# A nanobody against small ubiquitin-related modifier

Target, the small ubiquitin-related modifier from Brassiceae: MSATQEDDKKPVDEGEARIILKVKIVDGYEVIFRMQRSAQLKKLMNAFCDRNFVDFDSIIFLFDGRPLRAEQTPDELDMKDGDEIEAMLNQSGGP

Starting nanobody: QVQLVETGGGLVQTGGSLRLSCKASGRTDDIYVMGWFRQAPGKERDFVAKISWSSGTITYADSVKGRFTISRDNASNMVYLLMNNLKPEDTAVYYCAARLRSERPRLIYFPKIYWGQGTQVTVSS

Predicted structure:
């Protein structure tokens, strides 16, 4: 809500302080998230699950074919602005 | 399929409380998650709260944390939303929602969301 924090972010202005990530599902639906590159993906994952009304424990998030973990960050994964994350329900089939 | 019927809406003063109820019928054994959304006039339908059927995990929208409580009664297929300390910005149509678990061994996909007809909550100043 409040716009600015103070300045602890000299490299933030030089680097990519915030990044836009697209989360897609198999049906072609996508949600756009903005987050800091240094922030954990946990917030994005939780927000996606709440917005799409799905259980967090049943979702697999993939980036470039690799499963994401909640504690990872865009910086750590060298994500770029506009990168795509796939979200899938991990439900074992079978009656 | 699942049918959802909400009750408990109404007019309440700021600071008041309401409890919404949602009764599920039909394929209730397949319920995966249930919860509540709300839609204010001219706004998109917004997430309010959800409860996982398998884990019991509950999450809330930031705007209602500490004021709203979701609960369920497995025996009666009821989900409740207790809304305390209501504010004018809580005025909306509240919809019960559910997702069913897919039983088919196919590609992972998001099952459709089932919606109730909605119940109006109006919070007056």
């Amino acid at each position: 809500m409040s716009a600015t924090q103070e300045d602890d972010k000299k490299p933030v202005d030089e680097g990519e302080a915030r990044i836009i990530l697209k989360v897609k599902i198999v049906d072609g639906y996508e949600v756009i998230f903005r987050m800091q590159r240094s922030a954990q993906l946990k917030k994005l994952m939780n927000a996606f699950c709440d917005r799409n009304f799905v259980d967090f424990d049943s979702i697999i998030f993939l980036f470039d074919g690799r499963p994401l973990r909640a504690e990872q960050t865009p910086d750590e994964l060298d994500m770029k602005d506009g990168d795509e994350i796939e979200a899938m329900l991990n439900q074992s089939g079978g009656p | 399929q699942v049918q959802l019927v909400e009750t408990g809406g109404g007019l309440v003063q700021t600071g008041g409380s309401l409890r919404l109820s949602c009764k599920a019928s039909g394929r209730t054994d397949d319920i995966y998650v249930m919860g509540w959304f709300r839609q204010a006039p001219g706004k998109e339908r917004d997430f309010v709260a959800k409860i996982s059927w398998s884990s019991g995990t509950i999450t809330y929208a930031d705007s209602v944390k500490g004021r709203f409580t979701i609960s369920r009664d497995n025996a009666s297929n009821m989900v409740y939303l207790l809304m305390n300390n209501l504010k004018p910005e809580d005025t909306a149509v509240y919809y019960c929602a559910a997702r069913l678990r897919s039983e088919r061994p196919r590609l992972i996909y998001f099952p459709k969301i089932y919606w109730g007809q909605g119940t109006q909550v109006t919070v007056s100043s």

Residues were numbered sequentially along each chain, without an antibody scheme. The site spanned the target's helical D50 and N52, the loop F53–V54–D55, and L89 on a strand. Binder V33, F37, F47, K50, A97, R99 and I113 surrounded target F53, while CDR3 also reached target L89. All structures and binding outcomes here were computed, not measured. Each step modified the parent, the best design up to then.

## 1. S55A + A97V

Binder S55 grazed target D55 and D57, and A97 lay against target F53. The pair was predicted to be tolerated, without benefit, and the parent stayed. V97 still met target F53, suggesting room for a little more bulk.

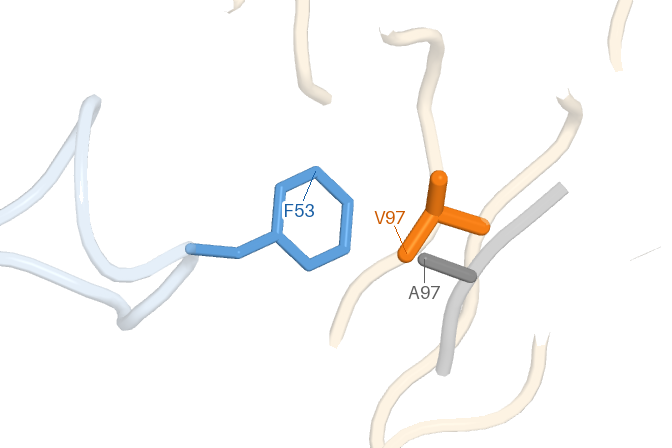
A97V beside target F53, with the old side chain gray, the new orange and the target blue. Only one of the repeated predictions is pictured each time, with dashes for its possible hydrogen bonds; the description keeps to bonds found in a majority of the models.

## 2. K50I + I108M + Y109M + F110W

Binder K50 formed a salt bridge with target D50, while positions 108–110 covered a hydrophobic patch including target V54, M88 and L89. Predicted affinity fell, and no reliable pose emerged. Losing the charge pair or crowding the patch could have been responsible.

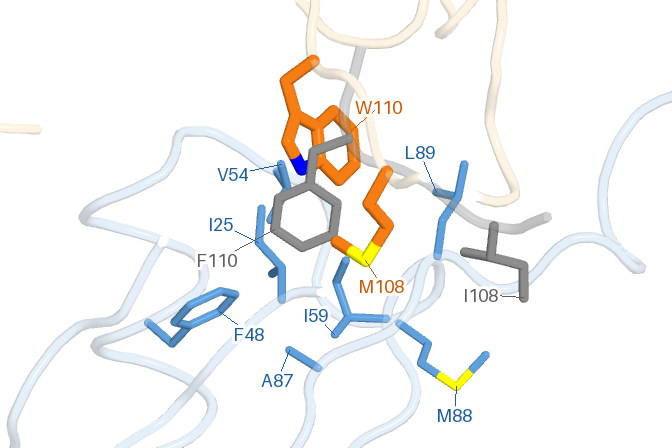
F110W + I108M near target V54, M88 and L89.

## 3. S102R + Y109F

In CDR3, the S102 backbone hydrogen-bonded to target Q91, and Y109 brushed target L89. Predicted binding was stronger, and this became the parent. R102 lay along target L89 and bonded to the N90 backbone, while F109 met target D27. Arginine's long stem and polar tip plausibly suited this mixed surface, though neither change was isolated.

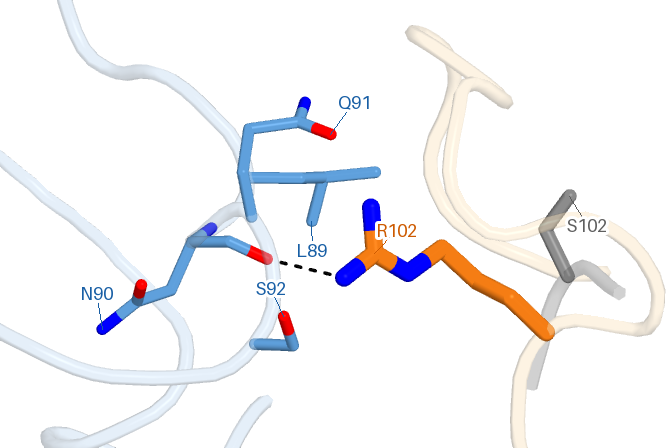
S102R beside target L89, N90 and Q91.

## 4. A97L + L107I

Binder A97 contacted target F53, and L107 skimmed target L89. The changes were predicted to weaken binding. Both contacts persisted, but binder Y32 lost target V54. Leucine at 97 may have been too bulky for the pocket.

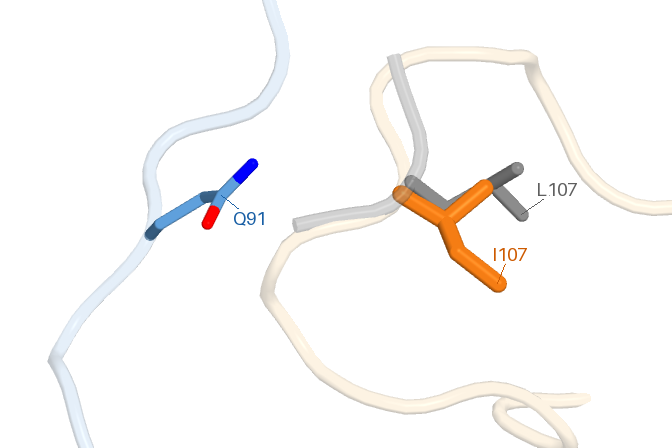
L107I near target Q91.

## 5. R102S + E103R + F109Y

Binder R102 held target L89 and N90, F109 touched target D27, and E103 had no steady partner. Predicted affinity fell. Y109 contacted target V26 and D27, but neither S102 nor R103 engaged, suggesting that a neighbouring arginine could not replace R102.

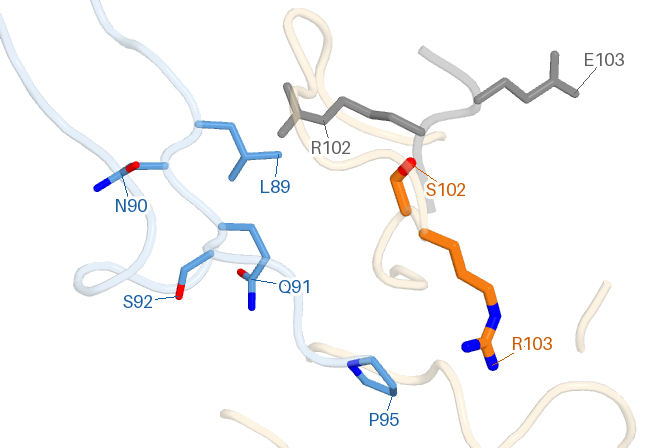
R102S + E103R near target L89, N90 and P95.

## 6. Y32K + T59Y + R102L + P105N

Binder Y32 hydrogen-bonded to target D55 and S58, T59 to target D50, and R102 to target N90; P105 grazed target Q91. Predicted binding was much weaker, with no dependable pose. Replacing several hydrogen-bond donors together was a plausible cause.

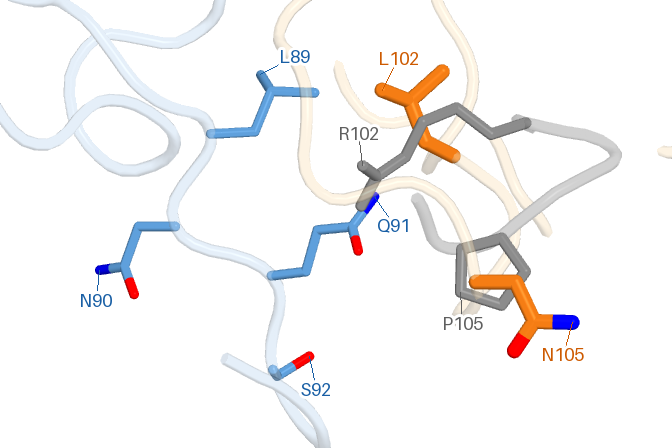
R102L + P105N near target L89, N90 and Q91.

## 7. V33I + S52L + R101K + R104S

V33 in CDR1 touched target F53, and S52 in CDR2 hydrogen-bonded to target D55; neither arginine had a steady contact. Predicted affinity rose, and the changes were kept. I33 reached target F53 and V54, L52 rested on target D55, and K101 met target P95. Broader packing apparently outweighed the hydrogen bonds lost at binder positions 52 and 59.

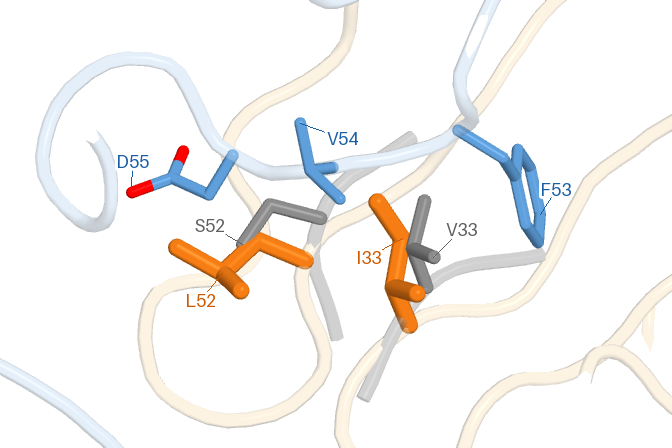
V33I + S52L beside target F53, V54 and D55.

## 8. D30S + K101R + R102S + F109P

Binder K101 and R102 engaged the target's C-terminal stretch, F109 covered target V26 and D27, and D30 was unengaged. Predicted binding was weaker. Of the new residues, only P109 touched the target, faintly at D27. Losing the backbone bonds made by R102 probably contributed.

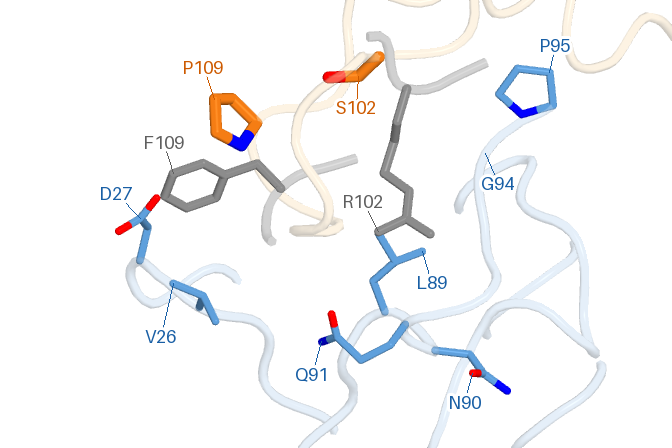
R102S + F109P near target V26, D27, N90 and P95.

## 9. G35W + I108S

Binder G35 lay at the edge of target F53, and I108 rested on target V26. The pair was predicted to be severely damaging, leaving the pose uncertain. Tryptophan may have filled space that target F53 needed.

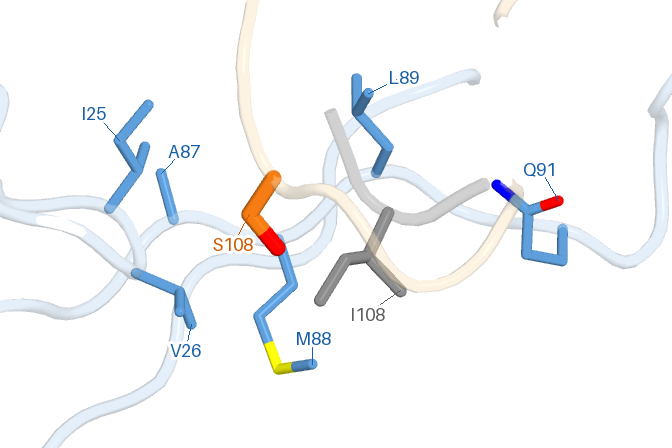
I108S near target V26, M88 and L89.

## 10. Y32M + L52N + L107F

Binder Y32 bonded to target S58 and the D55 backbone, L52 rested on target D55, and L107 brushed target L89. Predicted affinity fell sharply. Binder N52 gained a hydrogen bond to target D55, but M32 and F107 found no steady partner, and target P95 was released. Methionine's lack of a ring and hydroxyl likely mattered.

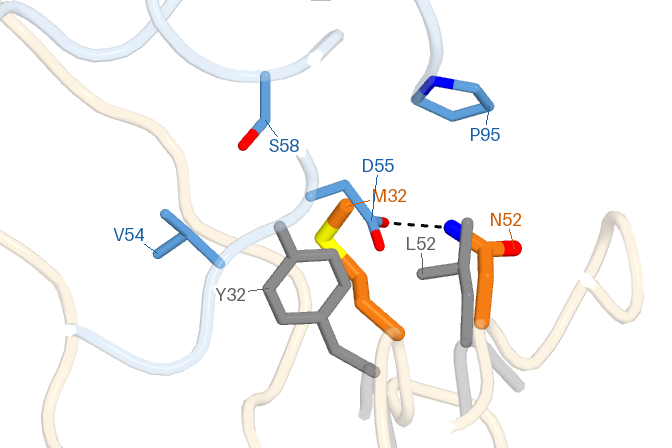
Y32M + L52N beside target D55, S58 and P95.

## 11. D30S + I108P + P111G

Binder I108 contacted target V26; D30 and P111 had no steady partners. The changes were predicted to strengthen binding and were carried forward. P108 only skimmed target V26 and L89, and binder F109 loosened from target V26 and D27. The contacts did not explain the gain; altered CDR3 backbone preferences might.

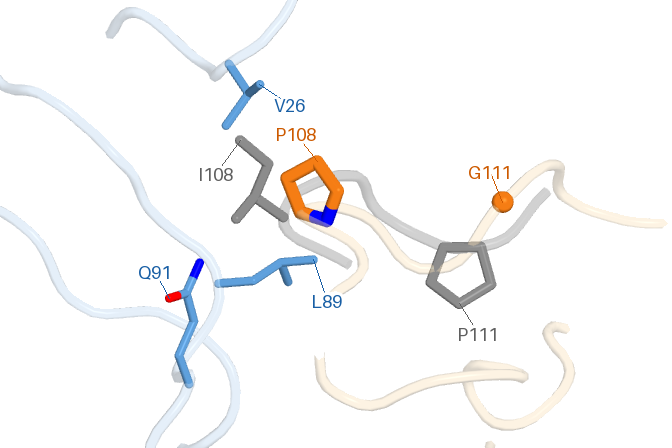
I108P + P111G near target V26, L89 and Q91.

## 12. R99L + I113T

Binder R99 hydrogen-bonded to the backbone of target N52 and F53, and I113 flanked that phenylalanine. Predicted binding was far weaker, without a trustworthy pose. Leucine could not supply those bonds and threonine offered less hydrophobic surface, so either may have contributed.

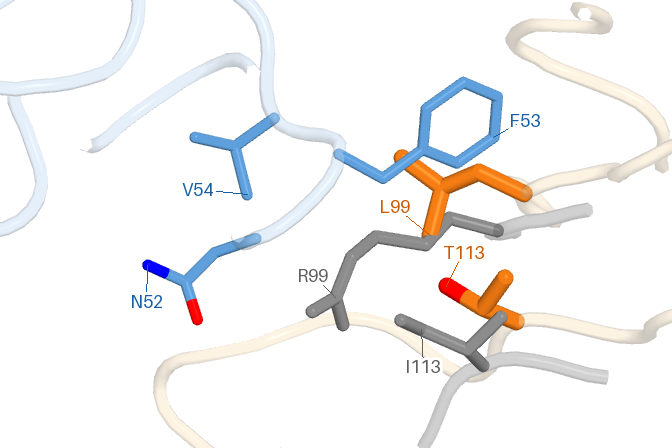
R99L + I113T beside target N52, F53 and V54.

## 13. I33V + G35A + L107E + F110W

Binder I33 and G35 bordered target F53, L107 grazed target L89, and F110 lay on target V54, S58 and L89. Predicted affinity fell steeply, and the pose was unresolved. Added bulk or charge near hydrophobic surfaces may have spoiled the fit.

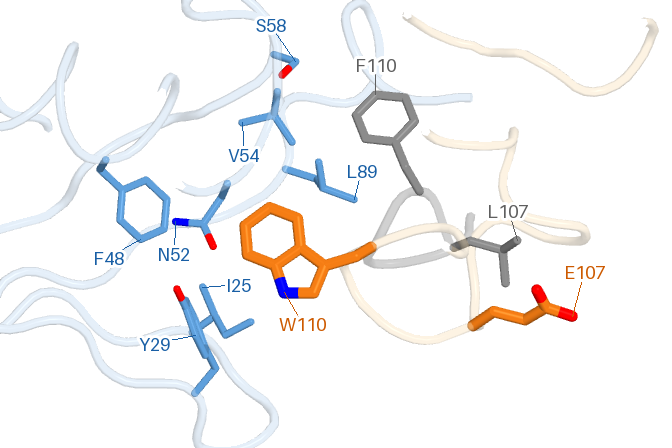
F110W + L107E near target V54, S58 and L89.

## 14. T59Q + A98F + P105R + F110H

Binder F110 covered target V54, S58 and L89, while the other three made only glancing contacts. The set was predicted to be strongly damaging. The pose shifted, H110 hydrogen-bonded to target D27, and binder R99 lost target V54. Polar histidine probably suited the original patch poorly.

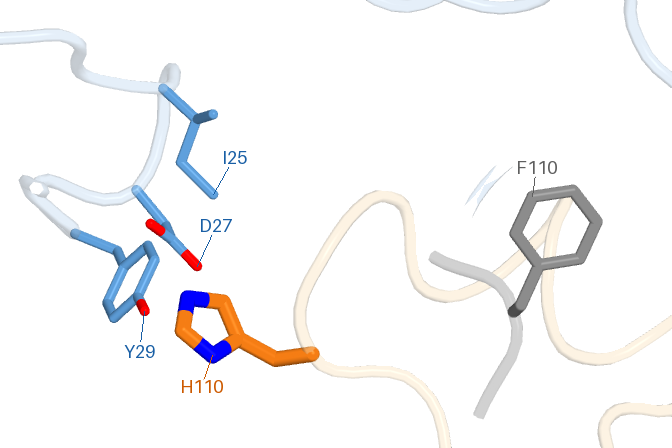
F110H near target I25, D27 and Y29, with the old binder laid onto the new pose.

## 15. I33Y + R99G + R102Y + P108I

Binder I33 and R99 held target F53 and V54, R102 engaged target L89 and N90, and P108 brushed target V26 and L89. Predicted binding was much weaker, with no reliable placement. Removing both arginines' bonds to the target backbone was a likely cause.

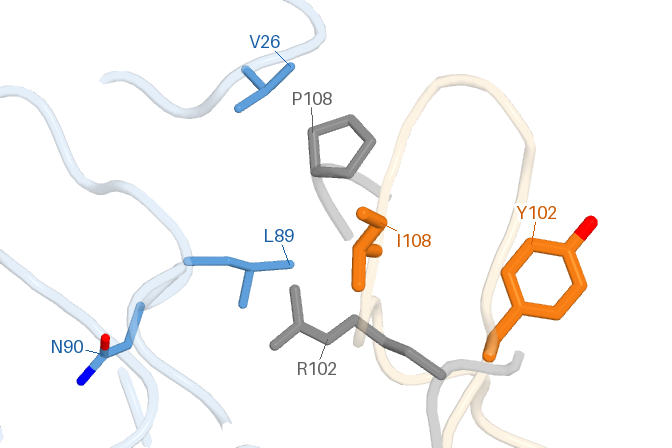
R102Y + P108I near target V26, L89 and N90, with the variant laid onto the parent's pose.

## 16. I33V + I113P

Both binder isoleucines touched target F53, and I33 also reached target V54. Predicted affinity fell greatly. V33 retained only target F53, and P113 lost steady contact. The pocket probably lost lining, and proline may also have distorted the backbone.

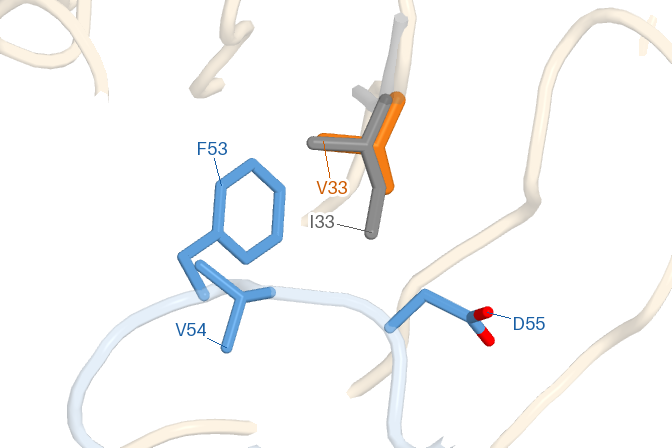
I33V beside target F53, V54 and D55.

## 17. K50G + F109E + I113F

Binder K50 paired with target D50 and bonded to the backbone of target C49 and V54; F109 skimmed target D27 and L89, and I113 touched target F53. The changes were predicted to weaken binding greatly, and the pose was uncertain. Lost lysine bonds, repulsion from target D27 or crowding could each have contributed.

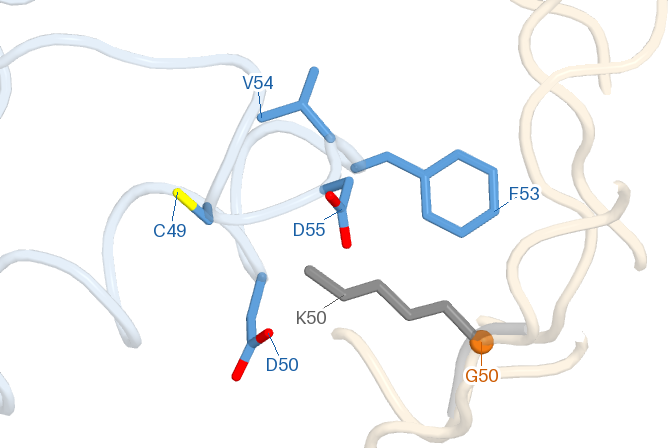
K50G near target C49, D50 and V54, with the variant laid onto the parent's pose.

## 18. I33L + A97S

Binder I33 contacted target F53 and V54, and A97 met target F53. Predicted binding was weaker. The replacements kept those contacts, but binder R99 lost target V54. Altered branching or a hydroxyl in the pocket may have worsened the fit.

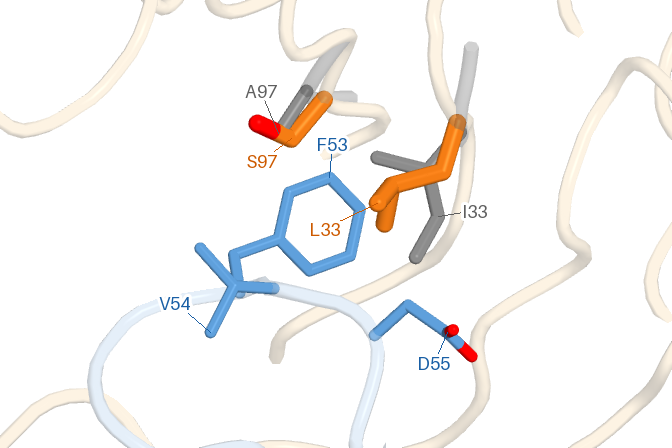
I33L + A97S beside target F53, V54 and D55.

## What the target wants

The best design came from step 11: QVQLVETGGGLVQTGGSLRLSCKASGRTDSIYIMGWFRQAPGKERDFVAKILWSSGTITYADSVKGRFTISRDNASNMVYLLMNNLKPEDTAVYYCAARLKRESPRLPFFGKIYWGQGTQVTVSS

It combined the changes of steps 3, 7 and 11. Its predicted binding was far stronger than at the start, with moderate confidence in the modelled interface.

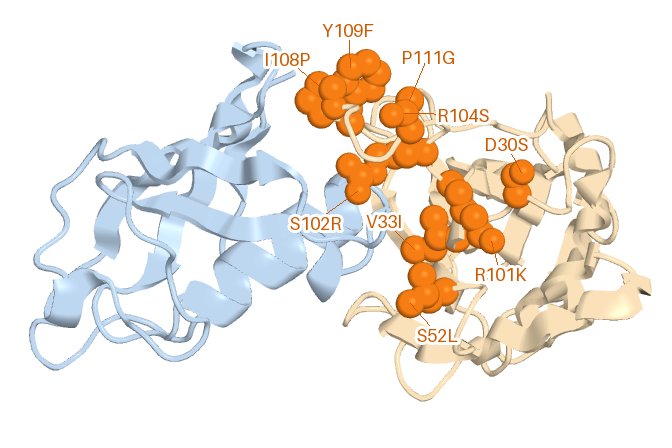
The final complex, with the target pale blue, the binder pale orange and side chains differing from the start as orange spheres.

The predictions favored a snug hydrophobic pocket for target F53, lined by binder I33, F37, I113 and a small nonpolar residue at 97. Around it, they favored donors reaching the target backbone (binder Y32, K50, R99 and R102), with K50 also pairing with target D50. Phenylalanine at binder position 110 suited target V54 and L89.

Because changes came in groups, these roles remained inferences. The predictions argued against removing those donors, crowding or thinning the pocket, and replacing binder F110 with tryptophan or histidine.